# Shaping a nanobody against XoxI

A valine on a helix near the C-terminus of XoxI, a protein from Nocardiaceae, offers a binder two things at once: a greasy side chain to lean on and a backbone to hydrogen-bond with. The starting design, a 113-residue nanobody, uses both. All structures and binding effects here are computed, not measured.

Target sequence: MSVKMTINESKRYSVSAEQIWKLCGAPGEIENWLPAVEKSWMEGDVRYAELAGGAGQARERVTEHDDAGHYYVYDYLDGPLVLKSFSSRFAVVPTADGGSEILWTAEFAADDESEGTELAGAVTGMYQGGLENIADVLGSVQS

Starting nanobody: EVQLVESGGGVVQPGGSLRLSCVASRIGFIIPRMAWYRQTPGNQRDWLATILKKDLTLYADSVKGRFTVSRDNAKNTVYLQMNSLRPEDTALYYCRDIKTGYWGQGTLVTVSS

Folding the sequences together gives this model.
């Protein structure tokens, strides 16, 4: 019996939504900020991502891409994780203080809850690592 | 191991310009993602600019329009061009390899009359 898993990750930044989108808004350039991805590129509407540590290659179809709305939506085609019916949305919204917030959400099907929880943990870890690393790319303060 | 070496610091009058360089010490090494920071005594390091693959550049609001980061892959060098310098730009300037987190030793910029 399959179960539906959801991921909802977010992080706020002190820079504008436009600056975040300049970094993140081209899906094929995700290697610039996502530590799990060593190399990425687009072939048509499909993103190819070679994962770090020789972990394999993922392919994802970008189904919506709205530069004015600062979001894109993509489906997982295949890769090292077995993610069934996977869809994800990456969005950037402005915050009242002039900063921004990334909202990175996904859903997928798993064969059972135990497998689903393990897979969701892996995706969540990848998303959290990316959101944290964006702070480094945009200059987290270090002493 | 990779070492980063900043150079080009010095003393300059307000309104002047300087170009800083950051060179990776390992031959054939290209730094795909590099950031510039600066630090004044008693304060944390402030991010200024980042250059990424395909020369995508990002700037802190405090330097946007005055500072430009660029790269010369033939010389394995990343630059920070600083124009319209002000006394508050006086600081020790560092480059940082974003992938490894390694810092250079810094180059001092002093903006004074």
């Amino acid at each position: 019996m399959s179960v539906k898993m959801t991921i909802n990750e977010s992080k706020r930044y002190s820079v504008s939504a436009e600056q975040i989108w300049k970094l993140c808004g081209a899906p094929g350039e995700i290697e610039n900020w996502l530590p799990a991805v060593e190399k990425s590129w687009m072939e048509g509407d499909v993103r190819y991502a070679e994962l770090a540590g020789g972990a394999g290659q993922a392919r994802e179809r970008v189904t919506e891409h709205d530069d004015a709305g600062h979001y894109y939506v993509y489906d997982y085609l295949d890769g090292p994780l077995v993610l069934k019916s996977f869809s994800s949305r990456f969005a950037v919204v402005p915050t009242a203080d002039g900063g921004s917030e990334i909202l990175w959400t996904a859903e997928f099907a798993a064969d059972d809850e135990s497998e689903g929880t393990e897979l969701a943990g892996a995706v969540t870890g990848m998303y959290q690592g990316g959101l944290e690393n964006i702070a480094d790319v945009l200059g987290s303060v270090q002493s | 191991e990779v070492q980063l070496v900043e150079s080009g610091g010095g003393v300059v009058q307000p309104g002047g310009s300087l170009r800083l360089s950051c060179v990776a010490s390992r031959i054939g090494f290209i730094i795909p993602r590099m950031a510039w920071y600066r630090q004044t005594p008693g304060n944390q390091r402030d991010w200024l600019a980042t250059i990424l693959k395909k020369d995508l550049t990002l700037y802190a609001d405090s330097v946007k329009g005055r500072f430009t980061v660029s790269r010369d892959n033939a010389k394995n060098t990343v630059y920070l061009q600083m124009n319209s310098l002000r006394p508050e730009d006086t600081a020790l300037y560092y480059c940082r390899d974003i992938k490894t987190g390694y810092w250079g030793q810094g180059t001092l910029v002093t903006v004074s009359s």

Numbering runs sequentially along each chain and follows no antibody scheme. XoxI residues are marked as the target's, and all others belong to the nanobody.

## Round 1: R33N/L52A

Arg33 in CDR1 hydrogen-bonds to the backbone of target Glu31, while Leu52 in CDR2 rests against target Asn32 and Val137. The pair is computed to be favorable and becomes the running best.

Both new side chains touch target Asn32. Smaller residues may fit around it more easily, though neither swap is tested alone.

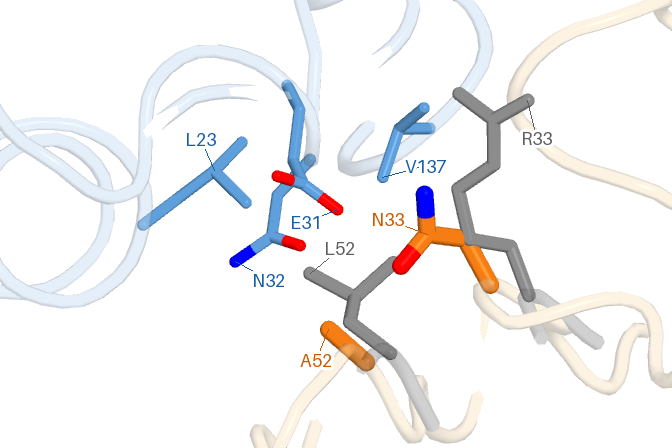
R33N/L52A near target Glu31, Asn32 and Val137, with old side chains gray, new ones orange and target residues blue. In every panel, a dashed line is a polar contact in that particular model; a bond that most other predictions lack is treated as absent in the text.

## Round 2: L56K

Leu56 in CDR2 lies against target Lys22. The swap is a predicted loss, so leucine stays.

The variant has no reliable placement on the target. In this background, trading a nonpolar contact for a positive charge beside another lysine may be costly.

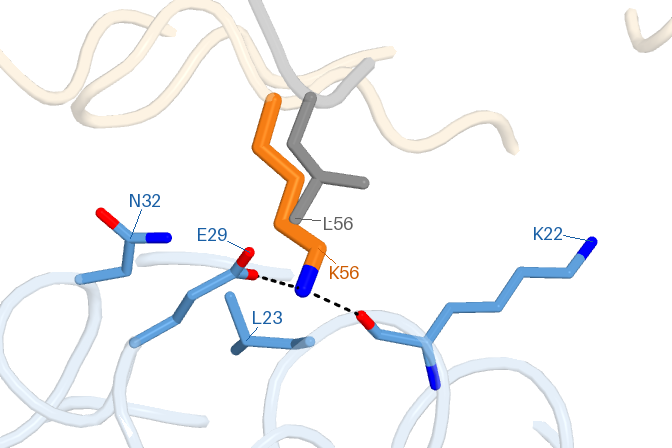
L56K with target Lys22, Leu23, Glu29 and Asn32.

## Round 3: D55G/L56K

Asp55 in CDR2 has no lasting target contact, and its neighbor Leu56 touches target Lys22. Together, the swaps come out behind in the prediction and are dropped.

The binding geometry is uncertain. Since L56K already loses alone, this says little about the glycine.

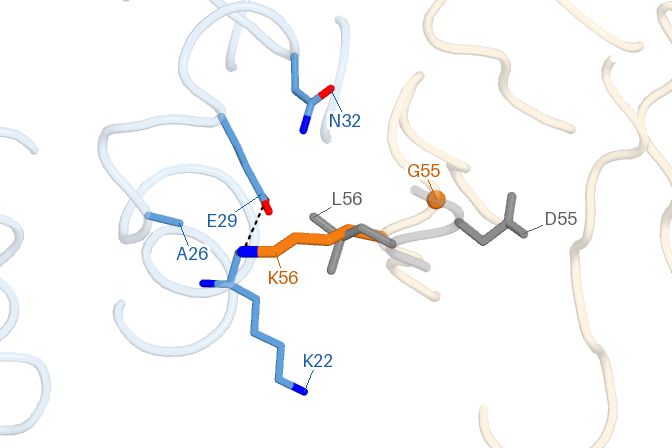
D55G/L56K with target Lys22, Ala26 and Glu29.

## Round 4: K53S/K99N

Lys53 in CDR2 forms a salt bridge with target Glu31 and hydrogen bonds with target Asn32 and Ser40. Lys99 in CDR3 reaches the backbone of target Val37 and Glu38. Replacing both is predicted to be severely damaging, and the running best stands.

No dependable complex emerges. Short, neutral side chains probably lack the reach and charge that suit this acidic patch.

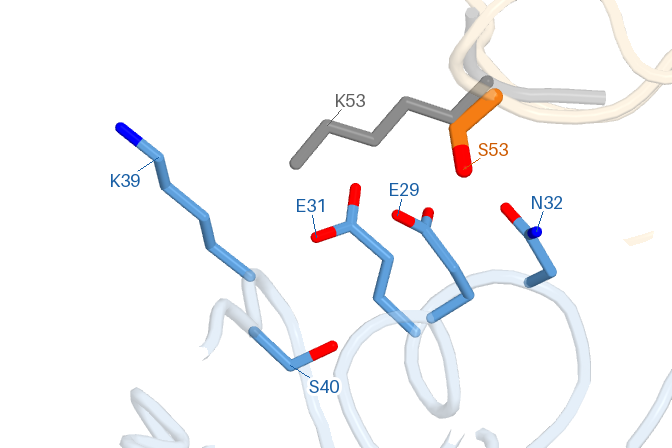
K53S laid onto the earlier design's pose, near target Glu31, Asn32 and Ser40.

## Round 5: I30R/L56K

Ile30 in CDR1 makes no consistent target contact, while Leu56 still leans on target Lys22. This combination is computed to be unfavorable and is set aside.

With the docking unresolved, all that can be said is that Arg30 does not rescue L56K.

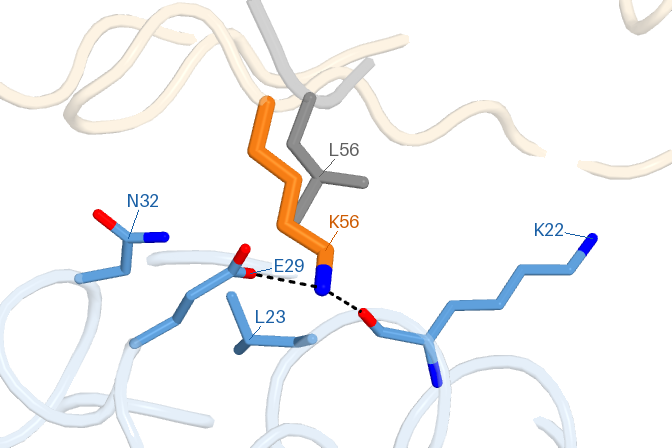
L56K beside target Lys22, Leu23 and Glu29.

## Round 6: I31L/T50F/L56K

Ile31 in CDR1 has no regular partner, Thr50 in CDR2 only grazes target Val137, and Leu56 contacts target Lys22. The trio comes out ahead in the prediction and is carried forward.

Phe50 packs against target Leu23 and Val137, Lys56 forms a salt bridge with target Glu29, and Leu31 remains unengaged. Elsewhere, Trp47 meets target Val15, Lys54 bonds to the backbone of target Gly28, and Thr57 bonds to target Lys22 as Leu58 leaves it. The aromatic ring plausibly fills a hydrophobic gap and steadies CDR2 so that Lys56 can find its partner, but no variant isolates that effect.

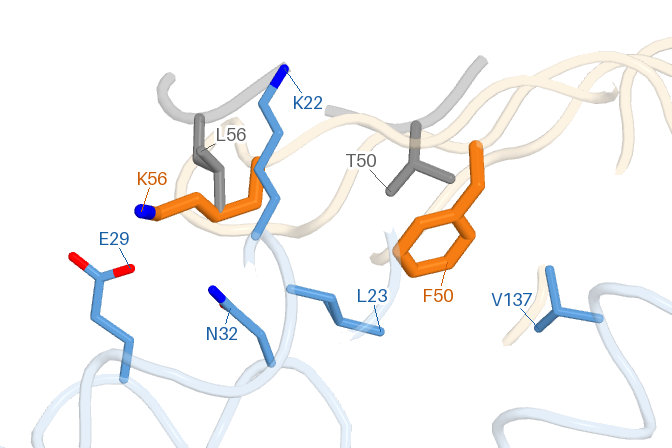
T50F/L56K with target Lys22, Leu23, Glu29 and Val137.

## Round 7: F50S/L58F/R96S

Phe50 spans target Leu23 and Val137, Leu58 in CDR2 shares that leucine, and Arg96 in CDR3 pairs with target Asp136. The result is a large predicted loss, and nothing is kept.

The variant cannot be placed with confidence. The serines would give up both hydrophobic bulk and a salt bridge, which obscures any effect of Phe58.

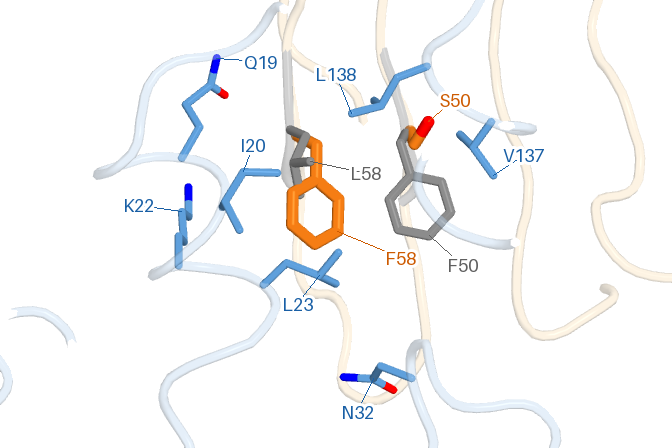
F50S/L58F overlaid on the earlier design's pose, with target Leu23, Val137 and Leu138.

## Round 8: K53R/K56A/L58A

Lys53 and Lys56 pair with target Glu31 and Glu29, respectively, and Leu58 touches target Leu23. In the prediction, this set falls far behind the running best and is discarded.

No clear binding mode appears. Arginine preserves the charge, so the alanines are tempting suspects, but its bulkier tip could matter too.

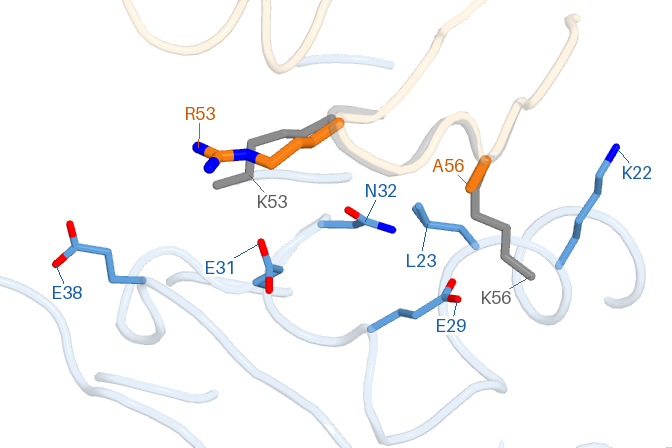
K53R/K56A laid onto the earlier design's pose, beside target Glu29 and Glu31.

## Round 9: A52L/L58Y/R96T

Ala52 sits against target Asn32, Leu58 against target Leu23, and Arg96 bridges to target Asp136. These swaps are computed to be strongly unfavorable, leaving the running best unchanged.

There is no trustworthy structure to inspect. Larger residues may crowd the CDR2 face, while threonine cannot replace arginine's charge.

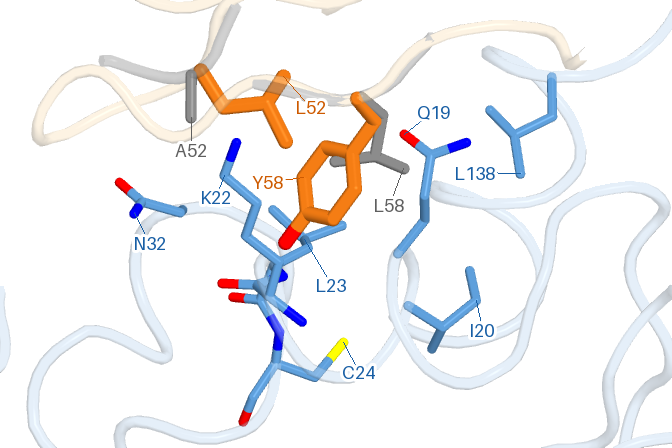
A52L/L58Y superimposed on the earlier design's pose, with target Lys22, Leu23 and Asn32.

## Round 10: N33D/K54F/Y59H

Asn33 bonds to the backbone of target Asn32. In CDR2, Lys54 forms a salt bridge with target Glu31 amid contacts with target Gly28, Glu29, Asn32 and Ser40, and the Tyr59 backbone bonds to target Gln19. A predicted loss follows, so the swaps are dropped.

Asp33 merely brushes target Asn32, Phe54 finds no stable partner, and framework Gln44 loses its bond to target Gln142. His59 keeps the backbone bond. Removing a positive charge and adding a negative one probably suits this acidic region poorly.

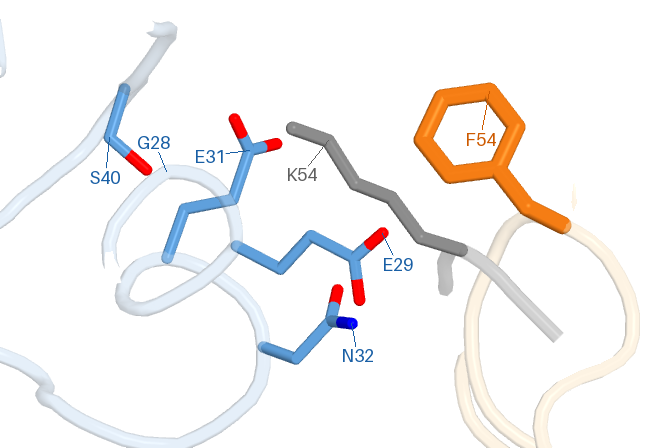
K54F with target Glu29, Glu31 and Asn32.

## Round 11: K53P/Y59F

Lys53 pairs with target Glu31, and Tyr59 holds target Gln19 through its own backbone. The two swaps are predicted to be highly damaging, and neither is retained.

The complex is poorly defined. Phenylalanine could still make the backbone bond, so a reasonable guess is that proline, which restricts backbone angles, distorts CDR2.

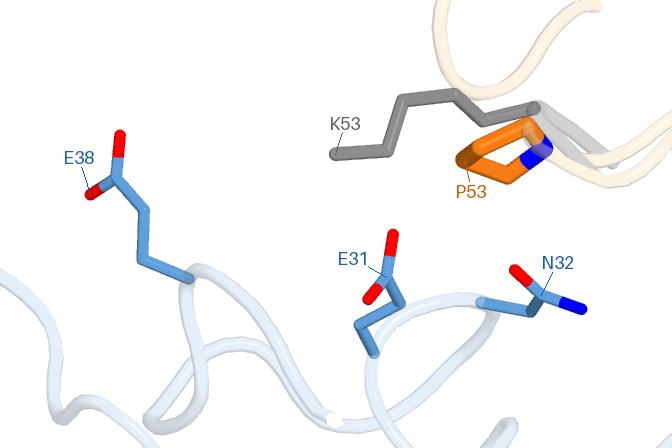
K53P near target Glu31, Asn32 and Glu38.

## Round 12: F50L/T57I/L58H

Phe50 covers target Leu23 and Val137, Thr57 in CDR2 hydrogen-bonds to target Lys22, and Leu58 adjoins target Leu23. The predicted loss is large, and the running best holds.

No convincing pose is found. The swaps would shrink one hydrophobic contact, remove a hydroxyl and put a polar ring against a leucine, any of which could contribute.

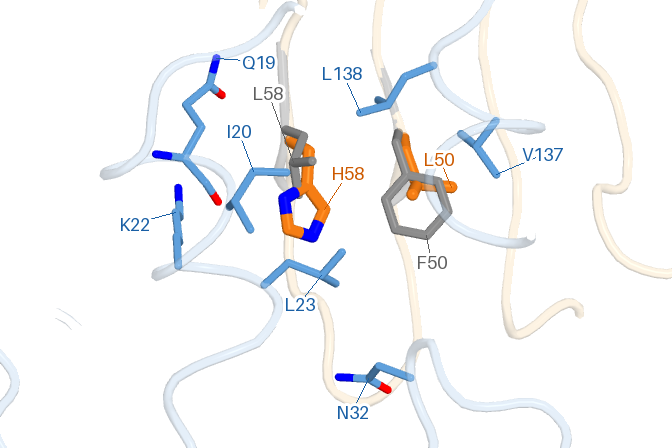
F50L/L58H laid onto the earlier design's pose, with target Lys22, Leu23 and Val137.

## Round 13: A35S/A52L/K53H

Ala35 in CDR1 skims target Val137, Ala52 meets target Asn32, and Lys53 pairs with target Glu31. This variant comes out far behind in the prediction and goes no further.

Its placement is uncertain. Leucine at 52 again accompanies a loss, consistent with limited room, although the other swaps may share the blame.

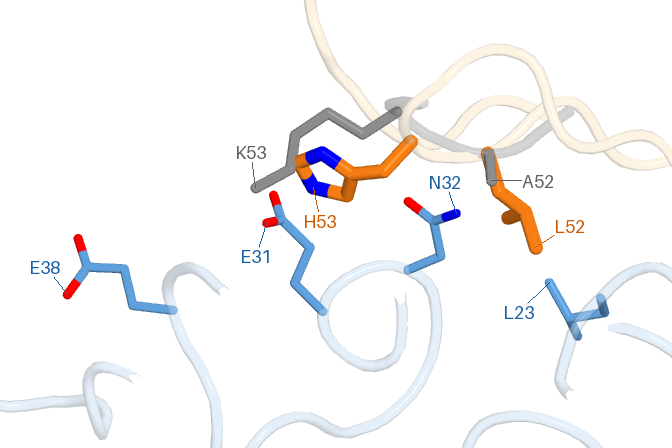
A52L/K53H overlaid on the earlier design's pose, near target Glu31 and Asn32.

## Round 14: F50V/Y59R

Phe50 lies across target Leu23 and Val137, while the Tyr59 backbone bonds to target Gln19. Changing both is computed to be very unfavorable, so both stay as they are.

The model settles on no firm arrangement. Valine is probably too short to span the hydrophobic pair, and arginine may add unwelcome charge near target Lys22.

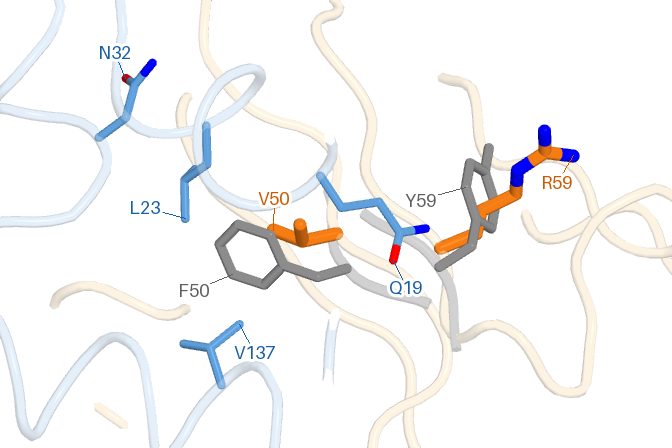
F50V/Y59R with target Gln19, Leu23 and Val137.

## Round 15: D55G

Asp55 sits among the CDR2 lysines without a steady target contact. Glycine here brings a large predicted gain and joins the running best.

Gly55 has no steady contact either. Arg96 adds a bond to the backbone of target Asp136, while Trp47 leaves target Val15, Lys53 loses its salt bridge to target Glu31, and Lys54 loses its bond to target Gly28. These contacts do not explain the gain. Glycine may ease the turn, or removing a negative charge may help near the target's glutamates.

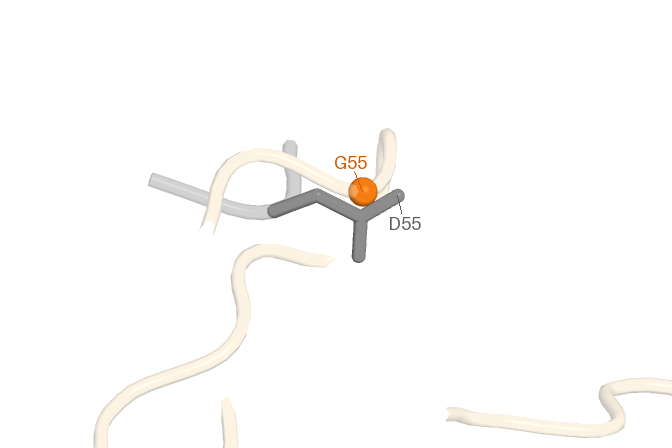
D55G, with no target residue close enough to be drawn.

## Round 16: F50N/A52N/K56N

Phe50 contacts target Leu23 and Val137, and Ala52 touches target Asn32. Lys56 pairs with target Glu29 and bonds to the backbone of target Lys22. The asparagines are predicted to be badly damaging and are rejected.

No credible docking remains. Asparagine is likely too polar for position 50, too large for 52, or too short and neutral for 56.

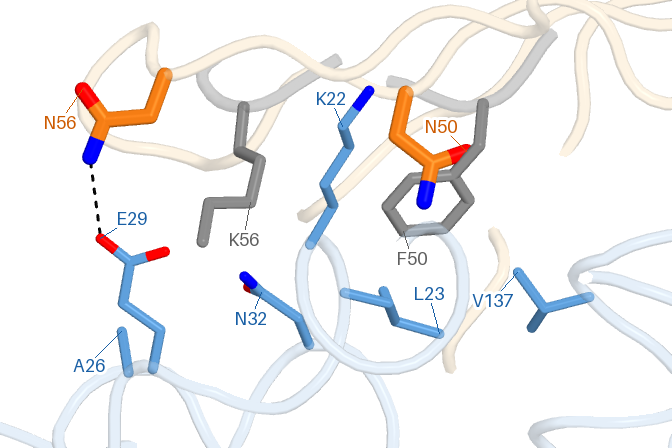
F50N/K56N with target Lys22, Leu23, Glu29 and Val137.

## What XoxI wants from a binder

The overall best is the round 15 design, I31L/R33N/T50F/L52A/D55G/L56K. It comes out far ahead of the start in the prediction, with a confidently modelled interface.

Final sequence: EVQLVESGGGVVQPGGSLRLSCVASRIGFILPNMAWYRQTPGNQRDWLAFIAKKGKTLYADSVKGRFTVSRDNAKNTVYLQMNSLRPEDTALYYCRDIKTGYWGQGTLVTVSS

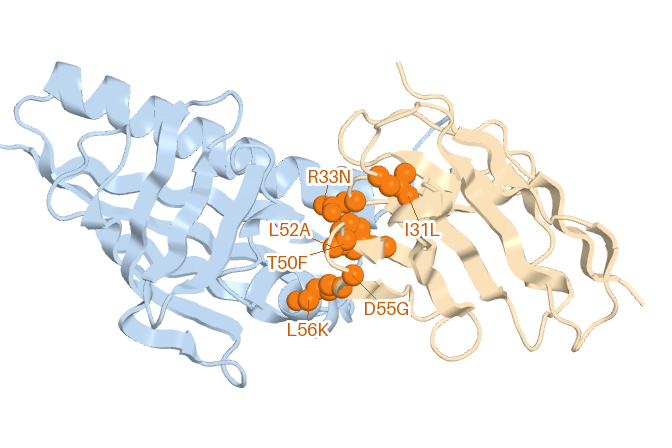
The whole final complex, with the target pale blue, the binder pale orange and side chains that differ from the start as orange spheres.

The predictions favor a hydrophobic center, with aromatic Phe50 across target Leu23 and Val137, flanked by aliphatic Leu58 and Ile98. Beside target Asn32, they favor compact Ala52 and neutral Asn33. The framework also takes part, with Tyr37, Trp47 and Trp103 packing along the target's C-terminal stretch.

Around that center, long positive side chains meet acids: Lys54 with target Glu31, Lys56 with target Glu29, Arg96 with target Asp136, and Lys99 with target Glu38. Glycine at 55 is the only swap shown to bring a predicted gain by itself. Context matters, since Gly55 and Lys56 lose as a pair before Leu31 and Phe50 arrive.

The predictions disfavor sets of swaps that shrink Phe50, enlarge Ala52, replace Leu58 or strip positive charge from the rim. They also favor keeping Lys53, even though its salt bridge is absent from the final model. Most of these preferences come from combined swaps, so the overall pattern is firmer than any one residue's share in it.